# Reading a Helical Minibinder Against a Bacillaceae Restriction Endonuclease, One Substitution at a Time

The target is a restriction endonuclease, a DNA-cutting enzyme, from Bacillaceae; the chain used here may be only one domain of it.

Target sequence: MGTCELSEREEVEPTVHHLLPKEMGGTFGATANLCIPCHKQIHALYKNAEIAARLTTIPELKEDAQLFRFIKWIRKQPPTKLIKIKKSNDRKRKR

The binder is a helical minibinder of 84 residues.

Starting design: MSLKEIIELALKLAGEASEEYAEDLEAAIERESPNEFMTVLMEFLQEYPDGGEDEEEEEFYQEYWSIFNELMNNDEFFDALERE

The two are predicted to dock like this:
């Protein structure tokens, strides 16, 4: 458990985000610990090339208009609720 | 897309993934809780932490994230989230 550097929520499961994506040459560069929702949201919104072009620091990520709204919402969410629901859910994608 | 259309599409996509998600979204609508609605959408998205296993599943995943983001960027809906 740790603190998300984007949402600043505490007691979340941290994931390692390379600020410059590894595919863009960031393998040995700076990283940030992000909760799962924040990490997934960055990659849901932006391809690696765009991240490398303009979103390579935490301040840049926080200032992004779409991430700003998401962060405002996710900071109000209990960290354990989202994590527990994921692990205990019997939901499956049906296709 | 209107807010009504976005919500109807979310229900359709959730039902394709799981009846439980569709029922949870309908409950959020009945309770008039935008926060609960978005929580259910995020719960679904967290079950796929590394995206889809193939191109078809990835396309579905991206479509679902698009709905989440359209709601987040809808001023009426976001204002409702902030009030709650």
């Amino acid at each position: 458990m740790g603190t998300c550097e984007l949402s600043e929520r505490e007691e979340v499961e941290p994931t390692v985000h390379h600020l410059l994506p590894k595919e863009m040459g960031g393998t040995f560069g700076a990283t940030a610990n992000l909760c799962i929702p924040c990490h997934k949201q960055i990659h849901a919104l932006y391809k690696n090339a765009e991240i490398a072009a303009r979103l390579t620091t935490i301040p840049e990520l926080k200032e992004d208009a779409q991430l700003f709204r998401f962060i405002k919402w996710i900071r109000k969410q209990p960290p354990t609720k989202l994590i527990k629901i994921k692990k205990s859910n019997d939901r499956k994608r049906k296709r | 897309m209107s807010l009504k259309e976005i919500i109807e599409l979310a229900l359709k996509l959730a039902g394709e993934a799981s009846e439980e998600y569709a029922e949870d979204l309908e409950a959020a609508i009945e309770r008039e809780s935008p926060n609960e609605f978005m929580t259910v959408l995020m719960e679904f998205l967290q079950e796929y932490p590394d995206g889809g296993e193939d191109e078809e599943e990835e396309e579905f995943y991206q479509e679902y994230w698009s709905i989440f983001n359209e709601l987040m960027n809808n001023d009426e809906f976001f204002d409702a989230l902030e009030r709650e």

Structures and outcomes here are all computed, not measured: a structure prediction model's scoring of the interface decides how each variant ranks.

In the starting model, the binder sits mainly on its helices 3 and 4, with helix 5 at the edge. From helix 3, binder Met38 and Met42 reach a nonpolar patch that includes the target's Pro37, Phe70, Trp73 and Leu82. From helix 4, binder Trp65 covers the target's Lys40, Gln41 and Ala44, while binder Phe68 and Met72 lie against the target's Phe70 and Trp73. On helix 5, binder Phe78 rests on the target's Arg69 and Lys72, and binder Asp75 and Glu82 form salt bridges with those same two residues. The target's surface here is both greasy and strongly basic, ending in a tail full of lysine and arginine.

Each variant below is compared with the baseline, the best-ranked design so far.

## 1. Y21S + F78M

This variant changes helix 2 and helix 5 together, and it ranks far worse than the baseline, which stays as it is. In the baseline, binder Tyr21 has no steady contact with the target, while binder Phe78 lies on the target's Arg69 and Lys72. In the variant, the model cannot place either new side chain with confidence. The contacts therefore do not explain the drop, and the two substitutions cannot be separated.

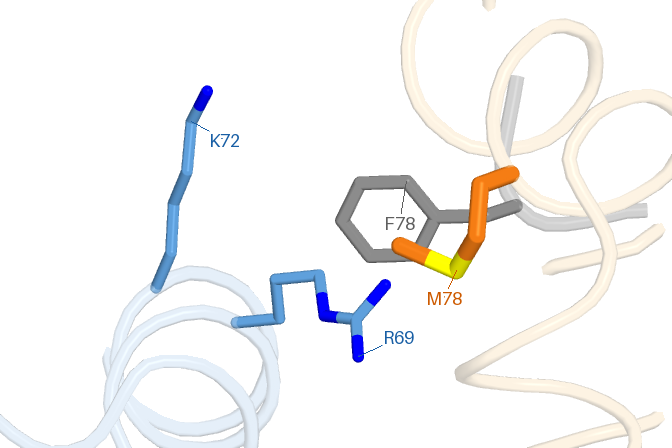
F78M on the binder, old side chain in gray and new one in orange, with the target's Arg69 and Lys72 in blue. Throughout, dashed lines are the polar contacts of just the one model drawn; the text counts only contacts that most of the models share.

## 2. E43N + L45N + E47R

All three substitutions fall on helix 3. The variant is predicted to impair binding, so the baseline is kept. Binder Glu43 sits on the target's Leu82, and its replacement Asn43 moves to Ile83. Leu45 gives a backbone hydrogen bond to the target's Lys40, which Asn45 only grazes. Glu47 lies along the target's Lys86, whereas Arg47 lies on Ile85. The whole pose shifts as well, and binder Asn69 loses its contact with the target's Leu45. One likely factor is charge, since Arg47 brings a positive group to an already basic stretch, but the trio is not separated.

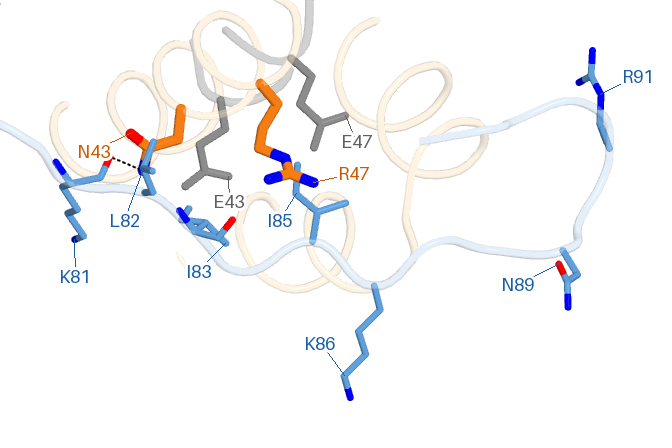
E43N and E47R on the binder, near the target's Lys81, Leu82, Ile83, Ile85, Lys86, Asn89 and Arg91.

## 3. E43Y + Q62D + F78L

Here helices 3, 4 and 5 each change once, and the variant ranks worse; the baseline stands. Before the change, binder Glu43 touches the target's Leu82, Gln62 barely reaches Ala44, and Phe78 covers Arg69 and Lys72. Afterwards, none of the three new side chains has a confident placement. With no reliable contacts to read, the cause stays open.

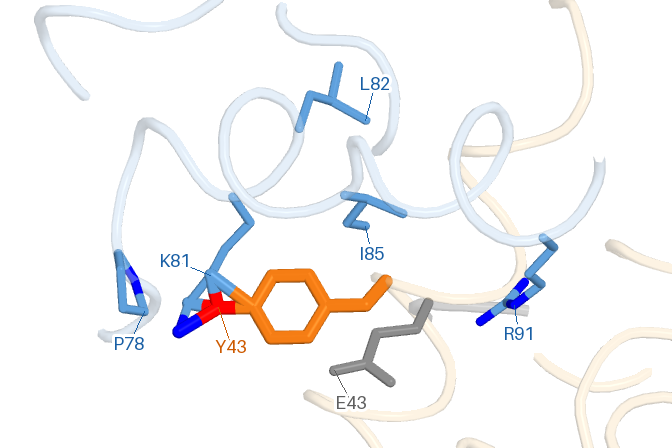
E43Y on the binder, near the target's Pro78, Lys81, Leu82, Ile85 and Arg91.

## 4. Q46L

This single substitution on helix 3 is predicted to improve binding, and Leu46 joins the baseline. The old Gln46 side chain makes a hydrogen bond to the backbone of the target's Leu82 and also lies against that residue. Leu46 gives up the hydrogen bond but keeps Leu82 and adds contact with the target's Pro37 and Lys40. A nonpolar side chain probably suits this largely nonpolar spot better than an amide does.

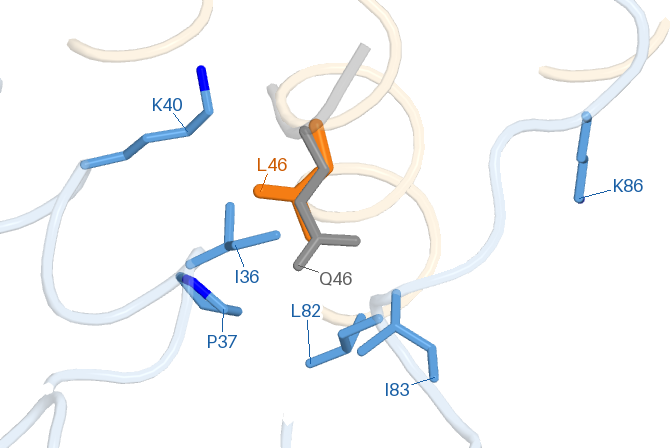
Q46L on the binder, near the target's Ile36, Pro37, Lys40, Leu82, Ile83 and Lys86.

## 5. E20A + A22V

Both substitutions are on helix 2, and the variant ranks level with the baseline, which is unchanged. In the current baseline model, binder Glu20 forms a salt bridge with the target's Arg91. Ala20 cannot carry that charge, though it still rests against Arg91. Position 22 has no steady contact with the target as either alanine or valine. The lost salt bridge seems to matter little to the prediction, unless A22V offsets it.

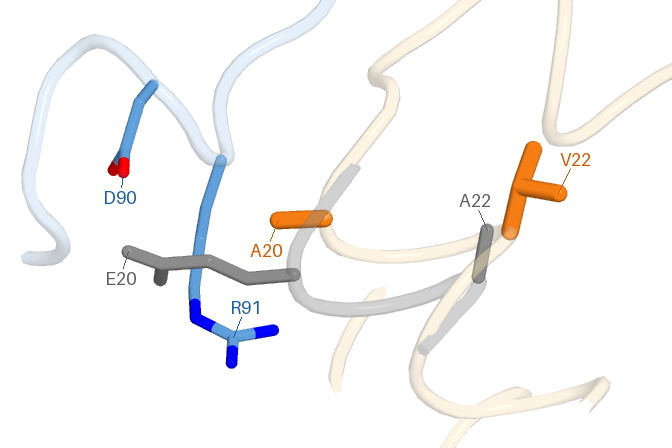
E20A and A22V on the binder, near the target's Asp90 and Arg91.

## 6. E20A

Now the helix 2 alanine is tried alone. The result is again about the same as the baseline, which carries on with Glu20. The salt bridge to the target's Arg91 disappears, and this time Ala20 makes no steady contact at all. This isolates the point left open before: the model appears to give this charge pair little weight.

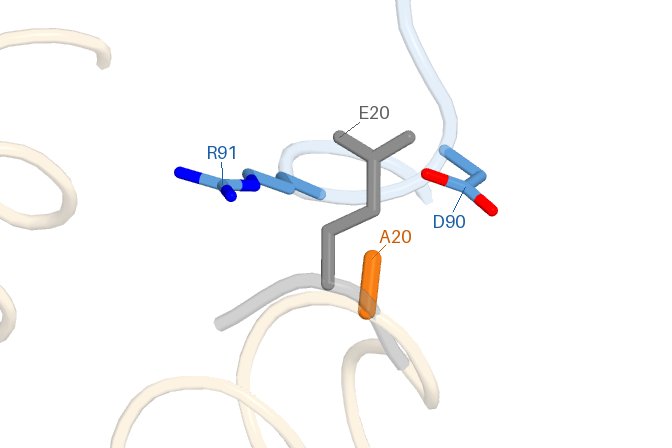
E20A on the binder, near the target's Asp90 and Arg91.

## 7. E47D + N74H

One substitution lies on helix 3 and the other in the loop before helix 5. The variant is predicted to bind about as well as the baseline, which is not replaced. Binder Glu47 forms a salt bridge with the target's Arg91; the shorter Asp47 instead lies on Ile85 and Lys86. Position 74 only brushes the target's Arg69, before and after. Elsewhere, binder Asp50 loses a salt bridge with the target's Lys40. Asp47 keeps the negative charge near a basic stretch, which may be why so little changes.

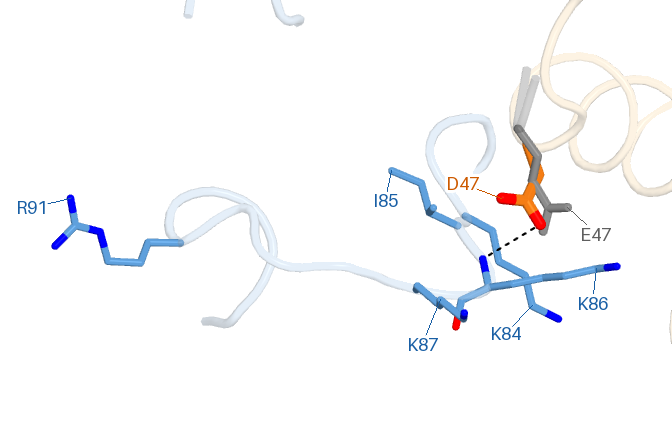
E47D on the binder, near the target's Lys84, Ile85, Lys86, Lys87 and Arg91.

## 8. F68Y

This variant adds one hydroxyl group on helix 4 and ranks worse, so Phe68 remains in the baseline. Binder Phe68 lies against the target's Phe70 and Trp73. Tyr68 keeps Phe70 and gains Gln41 but loses Trp73. Away from the site, binder Thr39 picks up the target's Lys81, while binder Asp50 loses its salt bridge with Lys40. A plausible reason is that the added polar group fits poorly in an aromatic, nonpolar setting.

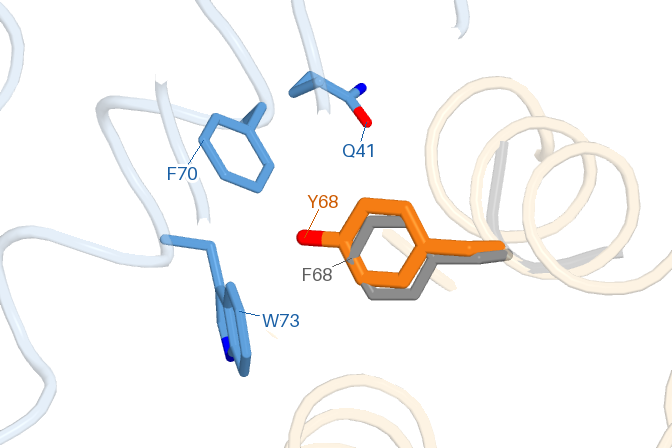
F68Y on the binder, near the target's Gln41, Phe70 and Trp73.

## 9. S18M + F78M

A loop residue and a helix 5 residue change together. The variant is predicted to impair binding, and the baseline stays put. Binder Ser18 has no steady contact, whereas Met18 reaches the target's Arg91 and Arg93. Met78 still rests on the target's Arg69, as Phe78 does. Around it, however, binder Asp75 loses its salt bridge with Arg69, Met72 loses Trp73, and Asn73 trades its packing against Gln66 for a hydrogen bond to Arg69. The lost charge pair may contribute, but neither substitution can be singled out.

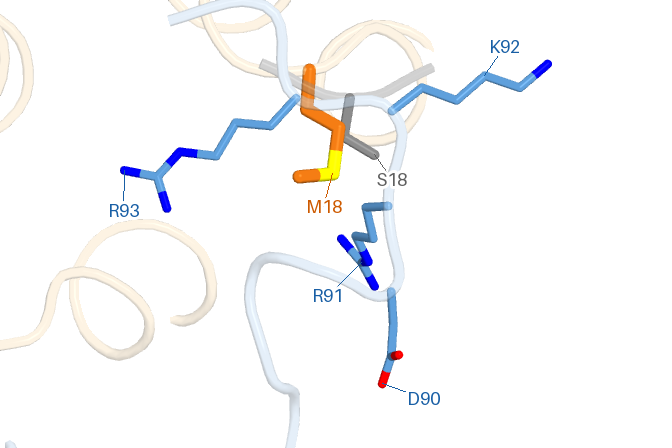
S18M on the binder, near the target's Asp90, Arg91, Lys92 and Arg93.

## 10. M72L + F78K

These substitutions are on helices 4 and 5, and the variant ranks worse than the baseline, which is retained. Binder Met72 touches the target's Arg69, Phe70 and Trp73 and gives a backbone hydrogen bond to Arg69; Leu72 keeps only Phe70. Lys78 still lies on the target's Arg69, but now with like charges close together. Binder Asp75 also loses its salt bridge with Arg69, and Asn73 again exchanges Gln66 for a hydrogen bond to Arg69. Charge repulsion is a reasonable suspect, though the loss of Met72 is another.

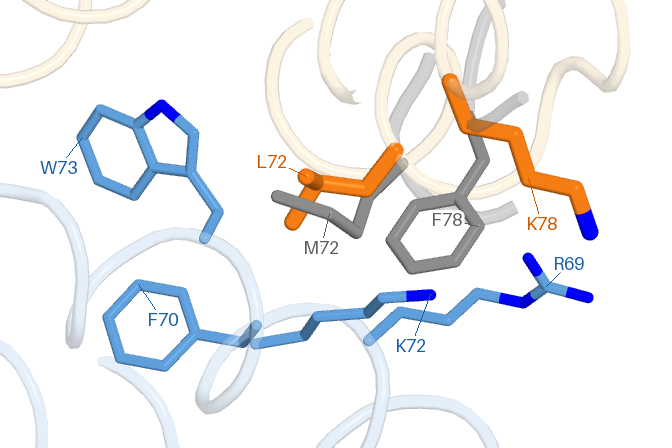
M72L and F78K on the binder, near the target's Arg69, Phe70, Lys72 and Trp73.

## 11. F78Y

Tested alone on helix 5, this substitution ranks about the same, and the baseline keeps Phe78. Both Phe78 and Tyr78 rest on the target's Arg69. The aromatic ring is preserved, which probably explains why the added hydroxyl costs so little here.

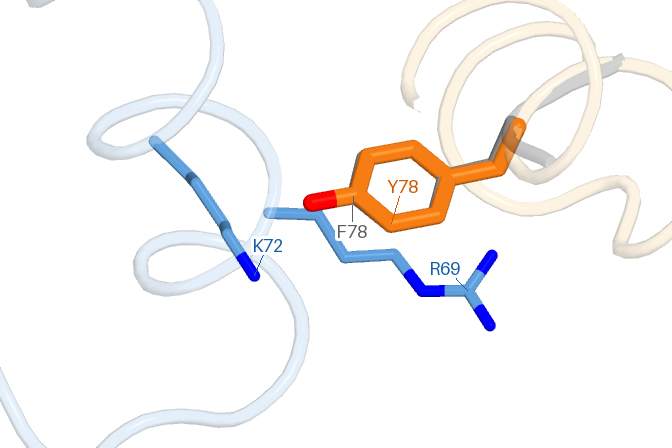
F78Y on the binder, near the target's Arg69 and Lys72.

## 12. W65Q + N73M

Both substitutions are on helix 4. The variant ranks better, and Gln65 and Met73 enter the baseline together. Binder Trp65 covers the target's Lys40, Gln41 and Ala44; Gln65 lets go of Lys40, stays on Ala44 and forms a hydrogen bond to Gln41. Binder Asn73 contacts the target's Gln66 and hydrogen-bonds to it. Met73 keeps the packing, extends it to Arg69, and gives Arg69 a backbone hydrogen bond. Binder Phe68 also gains Gln41. A polar partner for the target's polar Gln41 may help, but the pair shares the credit.

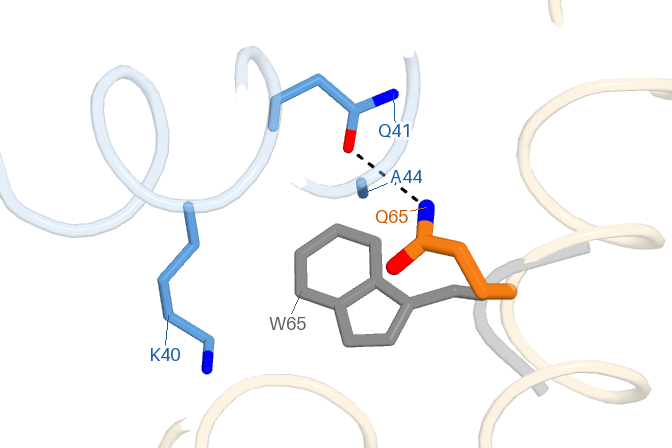
W65Q on the binder, near the target's Lys40, Gln41 and Ala44.

## 13. E47D

The helix 3 aspartate returns, this time by itself, and it makes no clear difference to the ranking. The baseline keeps Glu47. In the current model Glu47 only grazes the target's Lys86, while the Asp47 side chain forms a hydrogen bond to the backbone of Lys87. The two acids carry the same charge, which fits their similar ranking.

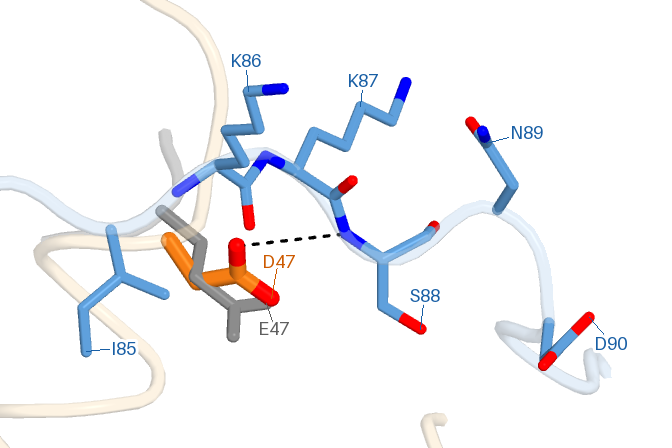
E47D on the binder, near the target's Ile85, Lys86, Lys87, Ser88, Asn89 and Asp90.

## 14. L46M + E47D + S66I

Two neighbors on helix 3 change along with one residue on helix 4. The variant is predicted to impair binding and is set aside. Binder Leu46 touches the target's Pro37, Lys40 and Leu82; Met46 keeps Pro37 and Leu82, loses Lys40, and adds Ile36 and Lys84. Asp47 makes only light contacts with the basic stretch, and position 66 has no steady contact either way. Since E47D alone is neutral against this same baseline, suspicion falls on L46M, S66I or the combination. The contacts do not settle which.

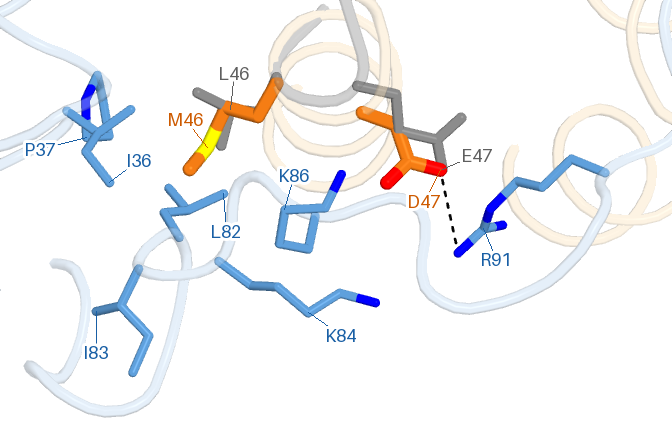
L46M and E47D on the binder, near the target's Ile36, Pro37, Leu82, Ile83, Lys84, Lys86 and Arg91.

## 15. T39S + E43Q + Y64M

Two helix 3 residues and one helix 4 residue change here. The variant is predicted to improve binding, and all three substitutions are carried forward. Binder Ser39, like Thr39, touches the target only lightly, though it no longer reaches Lys81. Glu43 grazes the target's Leu82, while the Gln43 side chain forms a hydrogen bond to the backbone of Ile83. Position 64 has no steady contact before or after. Binder Glu20 also regains its salt bridge with the target's Arg91. The new Gln43 hydrogen bond is the clearest local gain, but nothing isolates its effect.

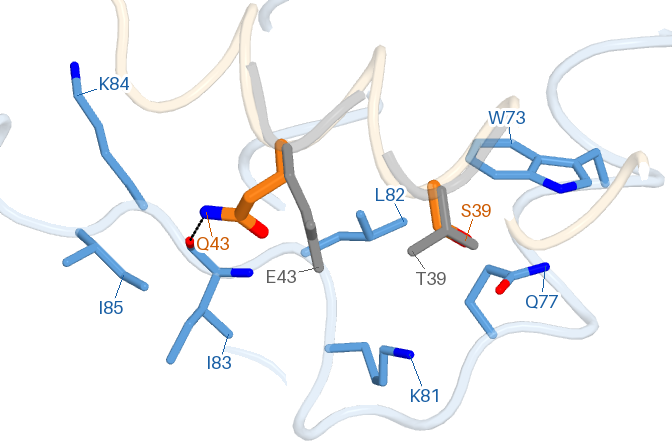
T39S and E43Q on the binder, near the target's Trp73, Gln77, Lys81, Leu82, Ile83, Lys84 and Ile85.

## 16. A17D + E57D + F78Y

This variant spans helices 1, 4 and 5 and ranks level with the baseline, which does not change. Binder Ala17 barely meets the target's tail; Asp17 forms a salt bridge with Arg93, lies on Arg95, and shares a backbone hydrogen bond with Lys94. Asp57 forms a salt bridge with Arg95, where Glu57 has no steady contact. Tyr78 keeps the target's Arg69 but loses Lys72. Opposite charges explain the new tail contacts, yet those contacts bring no predicted gain overall.

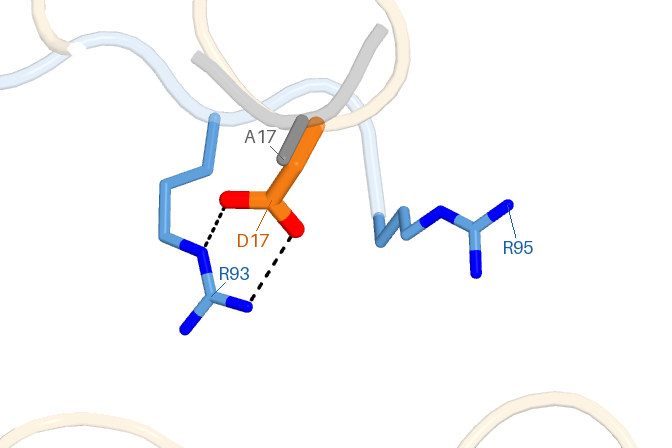
A17D on the binder, near the target's Arg93 and Arg95.

## 17. L45I + Y61G

One substitution is on helix 3 and one on helix 4. The variant ranks better, and Ile45 and Gly61 become part of the baseline. Binder Leu45 and Tyr61 both graze the target's Lys40. Ile45 settles firmly on it, while Gly61 has no steady contact. At the same time, binder Asn35 loses a hydrogen bond to the target's Gln77, and Leu46 loses Pro37 and Lys40. Taken together, the contacts do not account for the improvement.

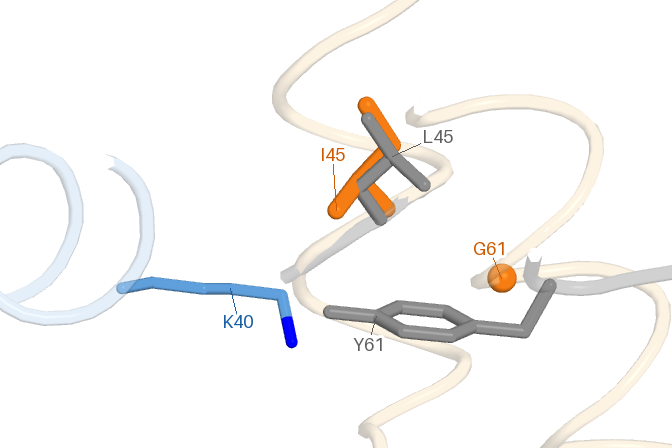
L45I and Y61G on the binder, near the target's Lys40.

## 18. L46F + F78D + E82L

Helix 3 changes once and helix 5 twice. The variant ranks far worse, leaving the baseline intact. Binder Leu46 sits on the target's Leu82; Phe46 turns to Ile36, Pro37, Lys40 and Ile83. Asp78 forms salt bridges with the target's Arg69 and Lys72, but Leu82 on the binder gives up Glu82's salt bridge with Lys72. Binder Gln43 also swaps its hydrogen bond to the backbone of Ile83 for contact with the target's Leu82. Losing the broad nonpolar surface of Phe78 may outweigh its new charge pairs, but the three substitutions are not separated.

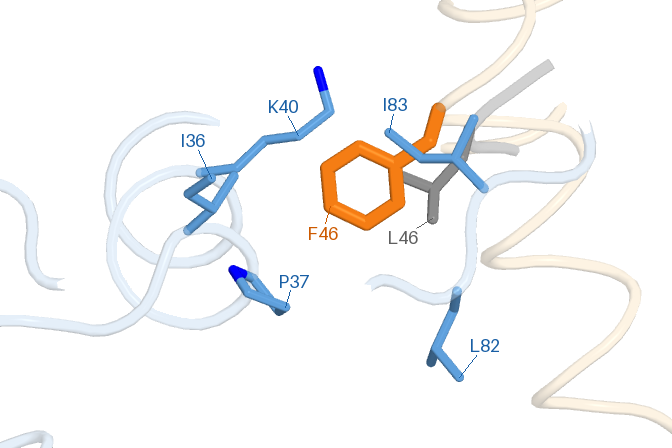
L46F on the binder, near the target's Ile36, Pro37, Lys40, Leu82 and Ile83.

## 19. E19P + E20A

Both substitutions are on helix 2, and the variant is predicted to bind about as well as the baseline, which is kept. Position 19 has no steady contact as either glutamate or proline. Ala20 again gives up the salt bridge with the target's Arg91, while binder Leu81 gains contact with Trp73. As before, the Glu20 charge pair seems to add little.

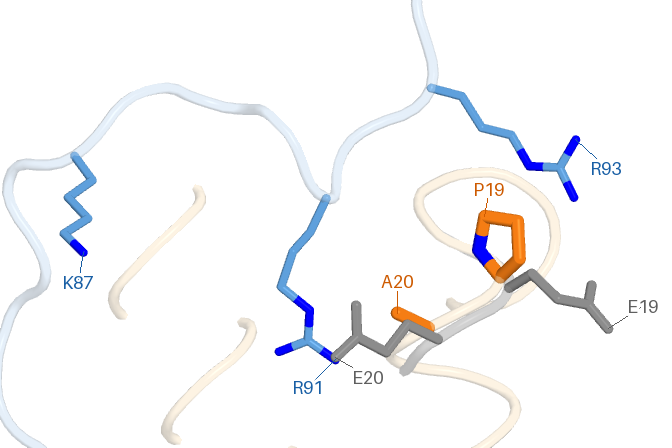
E19P and E20A on the binder, near the target's Lys87, Arg91 and Arg93.

## The best design

The overall best is the baseline set by L45I + Y61G. Relative to the start it carries T39S + E43Q + L45I + Q46L + Y61G + Y64M + W65Q + N73M, and it ranks far better, with a confidently predicted interface.

Final design: MSLKEIIELALKLAGEASEEYAEDLEAAIERESPNEFMSVLMQFILEYPDGGEDEEEEEFGQEMQSIFNELMMNDEFFDALERE

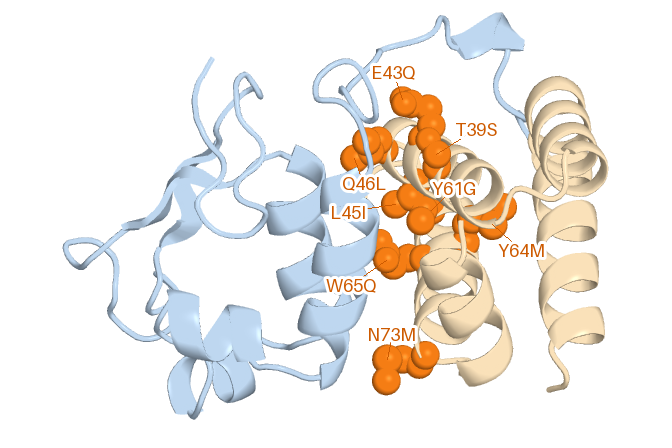
The whole final complex, with the target in pale blue, the binder in pale orange, and the side chains that differ from the start as orange spheres.

## What this target wants from a binder

The predictions favor a nonpolar core on helices 3 and 4. Binder Met38, Met42, Phe68 and Met72 meet the target's Phe70 and Trp73 region. Phe68 should stay phenylalanine, since tyrosine alone ranks worse. Met38 and Met42 are never varied, so their importance is read from contacts only. At position 46, leucine beats glutamine in a clean comparison; methionine and phenylalanine appear only in combinations that rank worse.

Position 78 favors an aromatic side chain over the target's Arg69: phenylalanine and tyrosine rank alike, while methionine, leucine, lysine and aspartate all occur in poorer variants, always with other changes.

Polar groups help where they find a partner. Gln65 facing the target's Gln41 and Gln43 facing the backbone of Ile83 both belong to improved variants, as do Met73 and Ile45, but none is proven alone.

Around this basic target, acids are the natural choice. Asp75 and Glu82 pair with the target's Arg69 and Lys72, and position 47 accepts glutamate or aspartate. Not every charge pair pays, however: Glu20 can be lost without a predicted penalty, and added acids facing the tail bring no gain. What to avoid, more tentatively, is positive charge at positions 47 and 78, and polar replacements within the nonpolar core.